The target is the CRISPR type III-B protein Cmr5 from Cyclobacteriaceae: MNKRIEQMIPLAFSAVEESQGLVENGAISKQYNGYIASFGASVVLSGMLMSLIYNHRNSTDQHRVRSEKDKSPLFRALFQVVKQYRNDTASQSGDLLAYYQACTDKRLLKSQIMDAAVAIKLVVRTFKLVD

The starting binder is a nanobody: QVQLQESGGGLVQAGSSLRLACAATGSKYKLRVMGWYRQAPGKQRGMVAIISIDGNALYADSVKGRFTISRDNAKNTVYLQMNSLKPEDTATYYCHAIETVRVNGPRPPYWYWGQGTQVTVSS

Backbone model:
Amino acid sequence: MNKRIEQMIPLAFSAVEESQGLVENGAISKQYNGYIASFGASVVLSGMLMSLIYNHRNSTDQHRVRSEKDKSPLFRALFQVVKQYRNDTASQSGDLLAYYQACTDKRLLKSQIMDAAVAIKLVVRTFKLVD
Amino acid sequence: QVQLQESGGGLVQAGSSLRLACAATGSKYKLRVMGWYRQAPGKQRGMVAIISIDGNALYADSVKGRFTISRDNAKNTVYLQMNSLKPEDTATYYCHAIETVRVNGPRPPYWYWGQGTQVTVSS
Repeated sequence: MNKRIEQMIPLAFSAVEESQGLVENGAISKQYNGYIASFGASVVLSGMLMSLIYNHRNSTDQHRVRSEKDKSPLFRALFQVVKQYRNDTASQSGDLLAYYQACTDKRLLKSQIMDAAVAIKLVVRTFKLVD
Repeated sequence: QVQLQESGGGLVQAGSSLRLACAATGSKYKLRVMGWYRQAPGKQRGMVAIISIDGNALYADSVKGRFTISRDNAKNTVYLQMNSLKPEDTATYYCHAIETVRVNGPRPPYWYWGQGTQVTVSS
């Protein structure tokens, strides 16, 4: 296992359990398992910026496609893992998209986001998955 | 400050079992994550098992099916039941804990490590 992913796993447990709307009644919707996997594939195919823009659009209640769950709990957890791993207490960015856009070293941040997504995926799969 | 105290290490023959315990004291917040890491001489410290406050656990592939992590939240204690021990399991075992942060807080979690307990498995 990648050392960065291993260091992120405890952070991912904390972030997943603390993100309001992600764990409900001790379980996680199967859709969130699908969304984190789809995010990883999207970054490979379409790049980080477009992947974050797409998932940011789906986090707003006014623009969410009828059949999709609100993805914001998942992306809040992802953002928390990345910020905590980086020990970044100075950033004023409100979400992962803004954080990525403001970052000067986008290559490193992209790899950290991808490793955090893997850590979250591994953690989500330890929960009971429902739907 | 959180202090972590490991116990239960020792010298055993291959195929034997050991049970490690780690008691945490002095926490101001919930210990959302507790776990075990190990380091053999000449190797990097690696994850063995992690458990959340709700009992969800993740294991390293090398210990799946042989080791079981559990915790007692009332005592802030994490356990590692190690069965079918192999010489490759010989290492110093370190307790690990993360003291929770509030939801929506930007604060990094507080990371804590024990002093370590030696497990030696002879062939």

Numbering runs sequentially along each chain, not by an antibody scheme. The target site is mostly helical, with nonpolar Ile9, Pro10, Leu11 and Phe13 followed by acidic Glu17 and Glu18, and with further surface around Gln84 and Thr126. All structures and binding effects here come from computation, not measurement.

## Trial 1: Ile98Leu

Is the binder predicted to bind better with Ile98Leu in CDR3? Yes, better, so the replacement is kept. Ile98 touches only target Pro10, while leucine also reaches Leu11, probably because it branches farther from the backbone. Binder Val33 gains contact with target Phe13, though binder Val103 leaves Glu18.

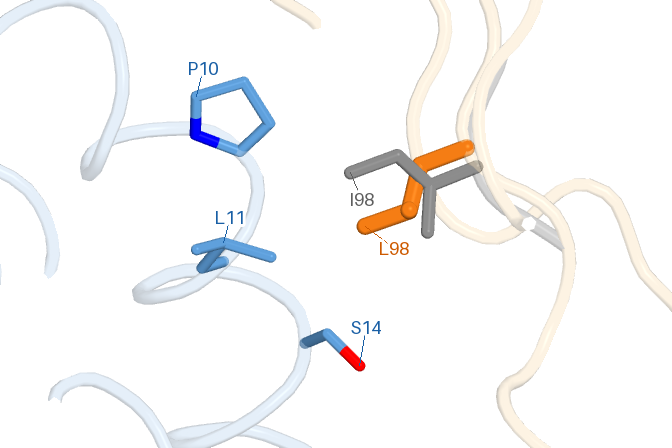
Ile98Leu near target Pro10, Leu11 and Ser14, with the old side chain gray, the new one orange and target residues blue. Here and below, any dashes link polar atoms that lie close in one sampled model; only those that persist from model to model count as bonds in the text.

## Trial 2: Ser52Thr

How does Ser52Thr in CDR2 change predicted binding? It erodes it severely and is dropped. Ser52 rests against target Phe13 and hydrogen-bonds to Glu17, but the variant cannot be placed reliably. Threonine retains the hydroxyl, so its extra methyl near the backbone may be the obstacle.

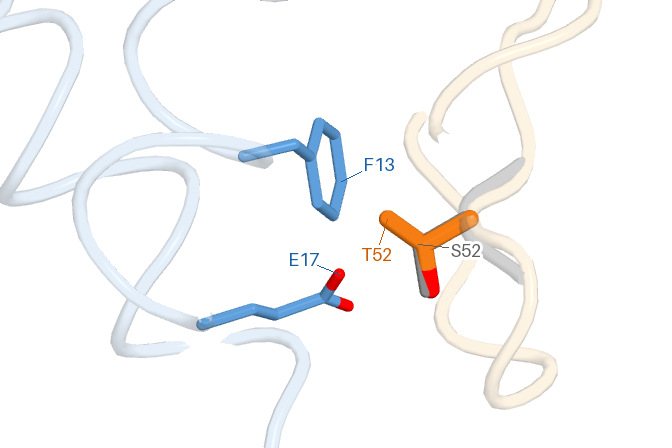
Ser52Thr laid onto the earlier pose, near target Phe13 and Glu17.

## Trial 3: Pro106His

Is predicted binding worse after Pro106His in CDR3? No, it is better, and His106 is carried forward. Proline makes no lasting target contact, whereas histidine, which can donate a hydrogen bond, lies against target Thr89 and bonds to its backbone. Binder Arg107 also gains a salt bridge with Glu18, while binder Asn56 loses touch with Thr126.

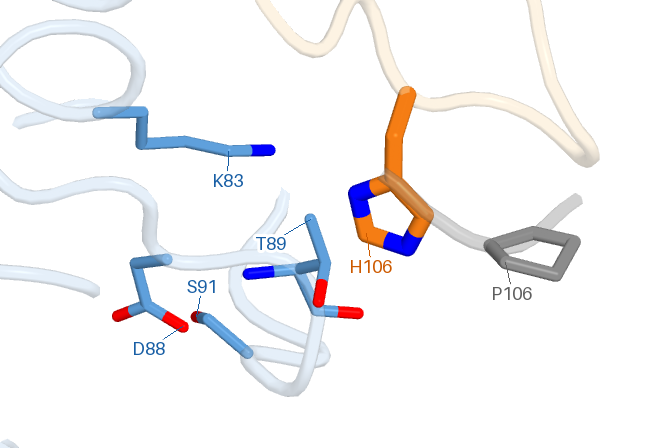
Pro106His near target Lys83, Asp88, Thr89 and Ser91, with the old binder laid onto the new pose.

## Trial 4: Val33Ala

Would ordering Val33Ala, in CDR1, be expected to give a better binder? No, an equivalent one, so valine stays. Alanine touches target Phe13 but not Pro10, and the pose shifts. Binder framework residues Arg45 and Met47 lose backbone hydrogen bonds to target Lys3 and Glu6, while new contacts with Thr126 and Phe127 seem to compensate.

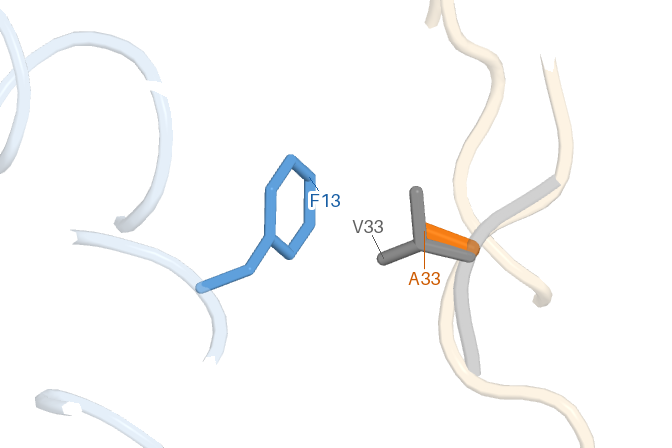
Val33Ala near target Phe13, with the old binder laid onto the new pose.

## Trial 5: Ser52His and Trp111Val

Does the modelled binding improve with Ser52His and Trp111Val? No, it is far worse, and both are discarded. No dependable pose emerges. Histidine may crowd serine's place by target Phe13 and Glu17, or valine may cover Pro10 and Leu11 less well than the CDR3 tryptophan does. The trial cannot separate these effects.

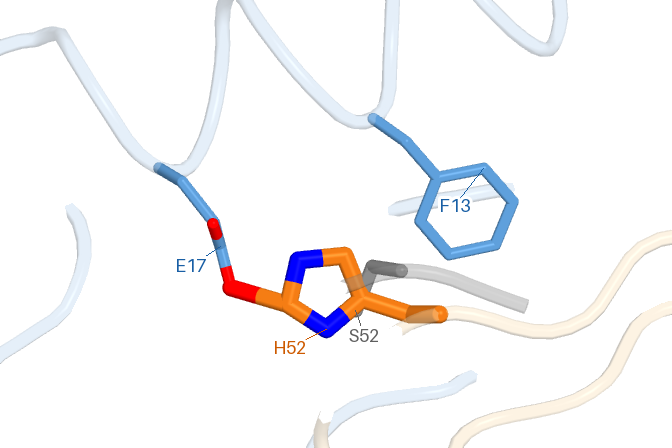
Ser52His near target Phe13 and Glu17.

## Trial 6: Asn56Asp

What is Asn56Asp in CDR2 expected to do to binding? It weakens it greatly, so asparagine remains. Asn56 contacts target Phe127, but the variant has no convincing placement. Aspartate is nearly the same size, which suggests that negative charge is unwelcome near this aromatic ring and target Glu17.

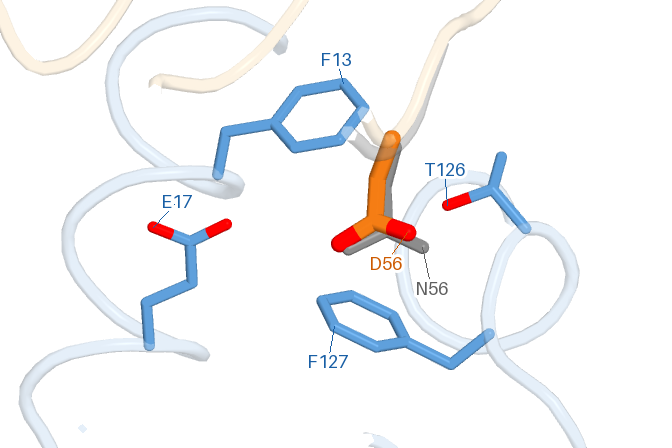
Asn56Asp near target Phe13, Glu17, Thr126 and Phe127.

## Trial 7: Arg32Leu and Leu58Thr

Do Arg32Leu and Leu58Thr leave predicted binding worse than in the best design so far? Yes, far worse, and neither is kept. The complex becomes uncertain. Leucine cannot reproduce the salt bridge from Arg32 in CDR1 to target Glu17. Threonine is smaller and more polar than Leu58 in CDR2, which nestles among target Ile9, Phe13, Leu122 and Thr126. Either replacement could be responsible.

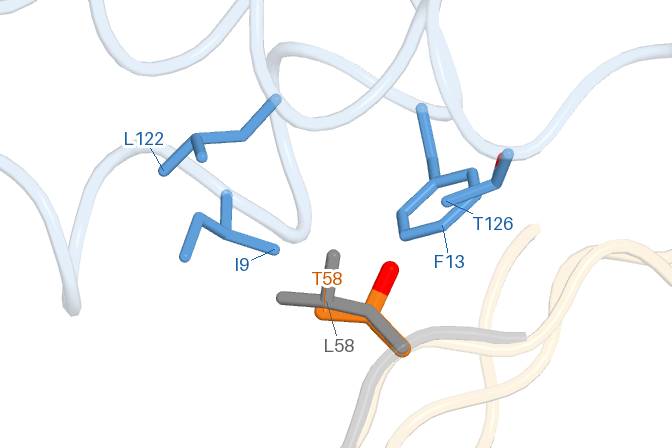
Leu58Thr laid onto the earlier pose, near target Ile9, Phe13, Leu122 and Thr126.

## Trial 8: Arg32Tyr and Trp111Leu

Would a design with Arg32Tyr and Trp111Leu be a better one to order? No, it is predicted to bind worse and is set aside. Tyr32 touches target Ser14 instead of pairing with Glu17, and Leu111 loses tryptophan's hold on Pro10 and Leu11. Binder Ser52 and His106 lose their hydrogen bonds, although binder Tyr37 gains one to the target's Glu6 backbone. Both replacements may contribute.

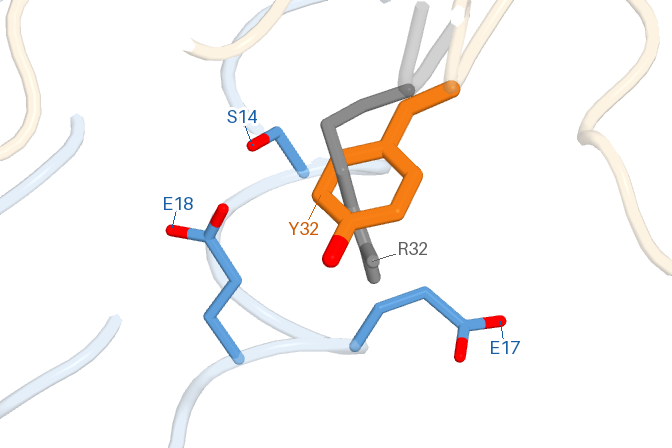
Arg32Tyr near target Ser14, Glu17 and Glu18.

## Trial 9: Arg32Leu and Asn56Thr

Is binding predicted to be better with Arg32Leu and Asn56Thr? No, much worse, so both are dropped. Again no trustworthy pose appears. The charge facing target Glu17 is gone, and a branched side chain replaces the amide beside Phe127. Arg32Leu is shared with trial 7, making it a suspect, but it is never tested alone.

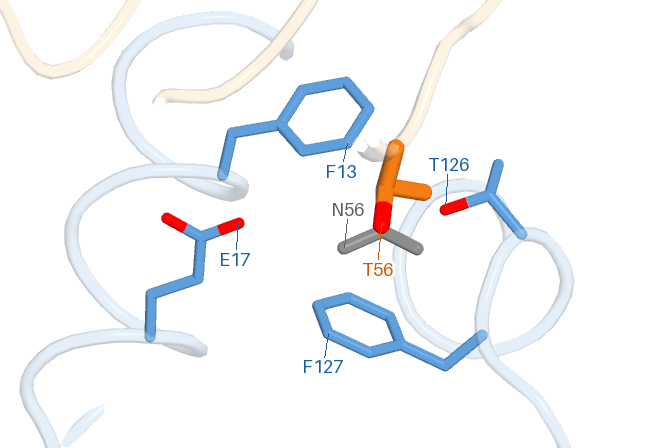
Asn56Thr laid onto the earlier pose, near target Phe13, Glu17, Thr126 and Phe127.

## Trial 10: Arg32Lys and Asn56His

How do Arg32Lys and Asn56His affect computed binding? They leave it about as it is and are not adopted. Lys32 forms a salt bridge with target Glu18 rather than Glu17. His56 keeps the Phe127 contact and hydrogen-bonds to the Thr126 backbone, while binder Leu58 loses Ile9. Retaining a positive charge and an uncharged polar group plausibly preserves the interface.

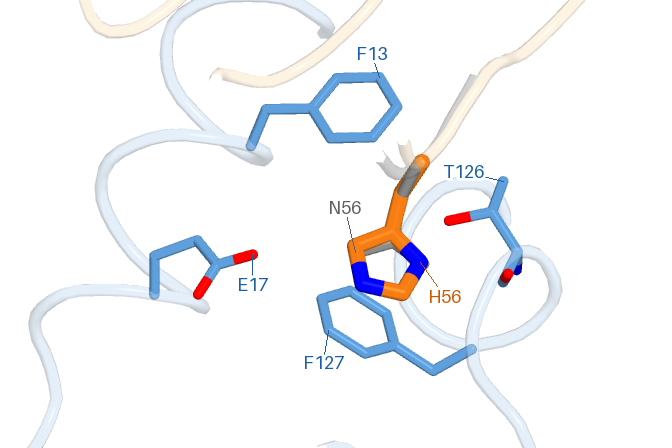
Asn56His near target Phe13, Glu17, Thr126 and Phe127.

## Trial 11: Arg107Ile

Is the binder expected to be worse after Arg107Ile in CDR3? Yes, it is worse, so arginine stays. Arg107 makes a salt bridge with target Glu18 and a backbone hydrogen bond with Gln84. Isoleucine only grazes Gln84, and binder His106 loses its bond to Thr89. The long, charged side chain probably helps anchor this loop.

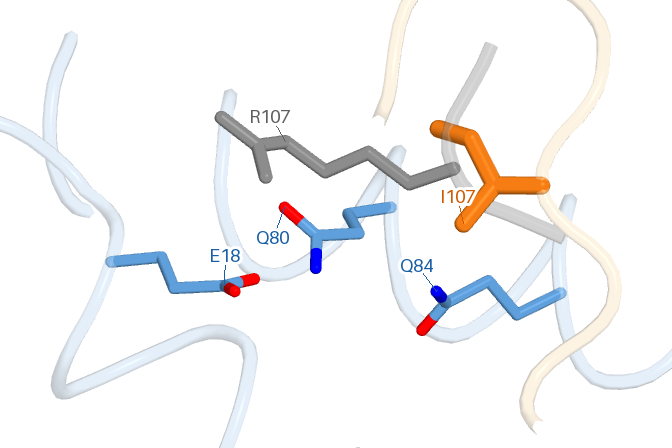
Arg107Ile near target Glu18, Gln80 and Gln84.

## Trial 12: Ser52Asn and Leu98Phe

Would ordering Ser52Asn with Leu98Phe give a better binder? Yes, by prediction, and both are carried forward. Asn52 keeps serine's contact with target Phe13 and hydrogen bond to Glu17, and also rests against Glu17. The larger Phe98 adds target Ser14 to Pro10 and Leu11. Binder Asn56 and Thr100 gain hydrogen bonds to the Thr126 backbone and Gln84 respectively, while binder Pro109 leaves Leu11. This trial alone cannot divide the credit.

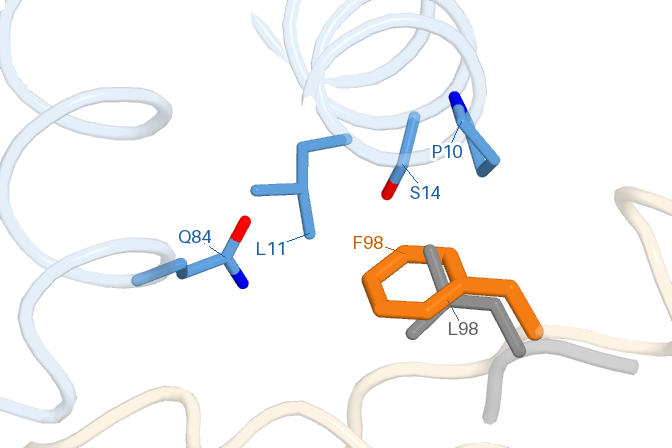
Leu98Phe near target Pro10, Leu11, Ser14 and Gln84.

## Trial 13: Arg107Lys

Does Arg107Lys improve predicted binding? No, it is about the same, and arginine is retained. Lysine loses a contact with target Gln80 but preserves the Glu18 salt bridge and the backbone hydrogen bond with Gln84. Set beside isoleucine, this suggests that either long, positive side chain serves.

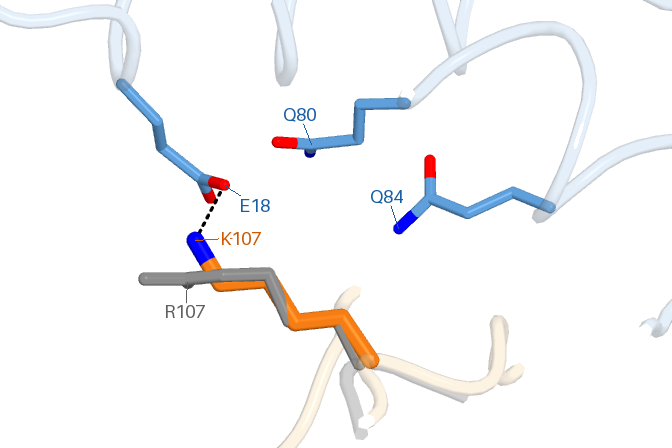
Arg107Lys near target Glu18, Gln80 and Gln84.

## Trial 14: Asp54Gly and Arg107Lys

How does modelled binding respond to Asp54Gly with Arg107Lys? It stays about level, and neither is adopted. Lys107 behaves as before. Asp54 in CDR2 puts a negative charge near target Glu17, while glycine scarcely meets that residue. Relieving the repulsion brings no evident gain, and the contacts do not show why.

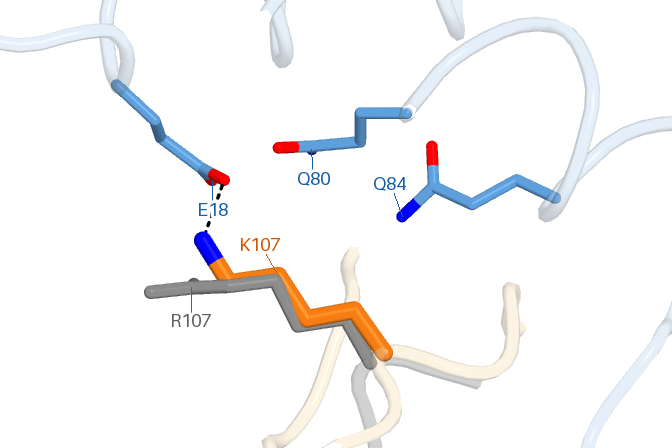
Arg107Lys near target Glu18, Gln80 and Gln84.

## Trial 15: Arg32Tyr

Does Arg32Tyr alone make the best design so far a worse binder? Yes, predicted binding falls, and the replacement is dropped. Tyrosine leans on target Glu18 but cannot replace the salt bridge to Glu17. Binder Asn52 also loses Glu17, and binder Leu58 loses Leu122. The positive charge probably helps hold this region together.

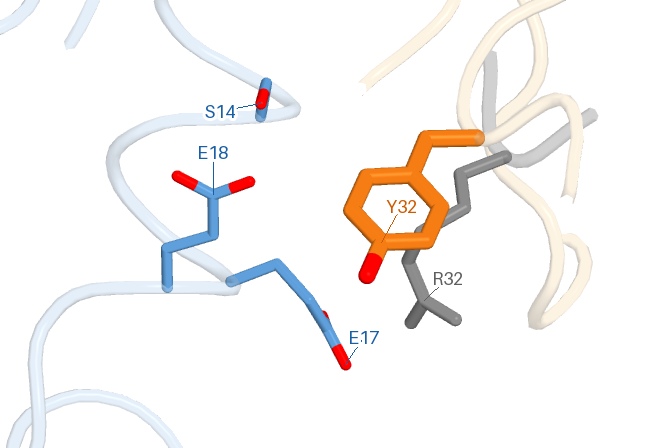
Arg32Tyr near target Ser14, Glu17 and Glu18.

## Trial 16: Asn52Ser

Would ordering the reversion Asn52Ser be expected to give a better binder? No, a worse one, so asparagine stays. Serine still touches target Phe13 and hydrogen-bonds to Glu17, but no longer lies snugly against Glu17. Binder Val33 loses Phe13, though binder Arg32 gains a salt bridge with Glu18. With Phe98 present, Asn52 therefore contributes, perhaps by filling more space without threonine's early branch.

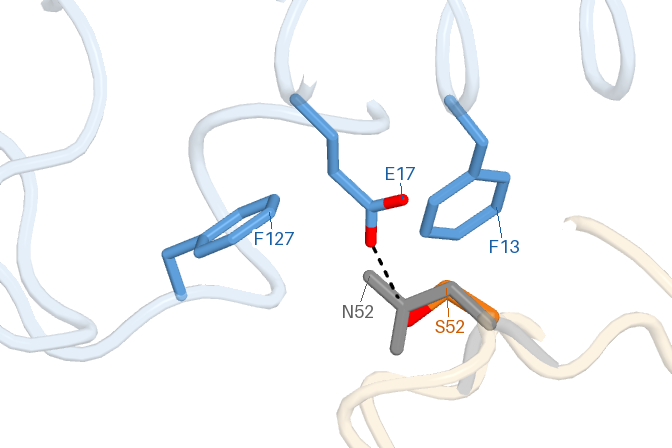
Asn52Ser near target Phe13, Glu17 and Phe127.

## What the predictions favor

The best design overall, from trial 12, carries Ser52Asn, Ile98Phe and Pro106His and is predicted to bind far better than the start: QVQLQESGGGLVQAGSSLRLACAATGSKYKLRVMGWYRQAPGKQRGMVAIINIDGNALYADSVKGRFTISRDNAKNTVYLQMNSLKPEDTATYYCHAFETVRVNGHRPPYWYWGQGTQVTVSS

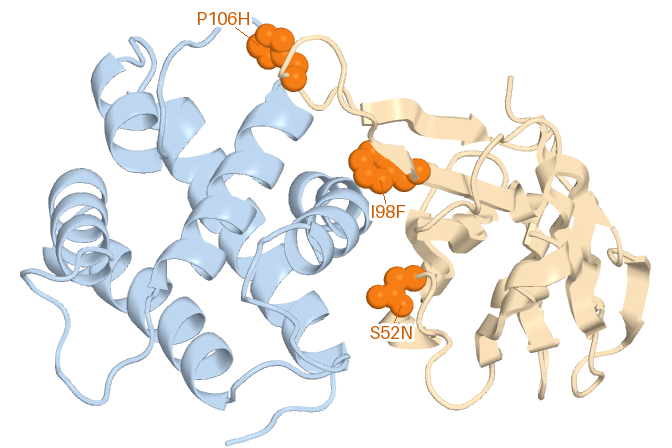
The whole final complex, with the target pale blue, the binder pale orange and side chains that differ from the start as orange spheres.

The predictions favor large nonpolar side chains over the target's Pro10 and Leu11, supplied by binder Phe98 and Trp111. Binder Val33, Met47, Ile50 and Leu58 extend that cover across target Ile9 and Phe13. Shrinking Trp111 or Leu58 looks risky, although neither is changed alone.

Target Glu17 and Glu18 favor positive partners at binder positions 32 and 107, where arginine serves and lysine appears tolerated. Among the binder's polar contacts, the predictions favor asparagine at 52 for Glu17, asparagine or possibly histidine at 56 for Thr126 and Phe127, and histidine at 106 for the Thr89 backbone. The binder replacements to avoid are threonine at 52, aspartate at 56, and uncharged side chains at 32 or 107.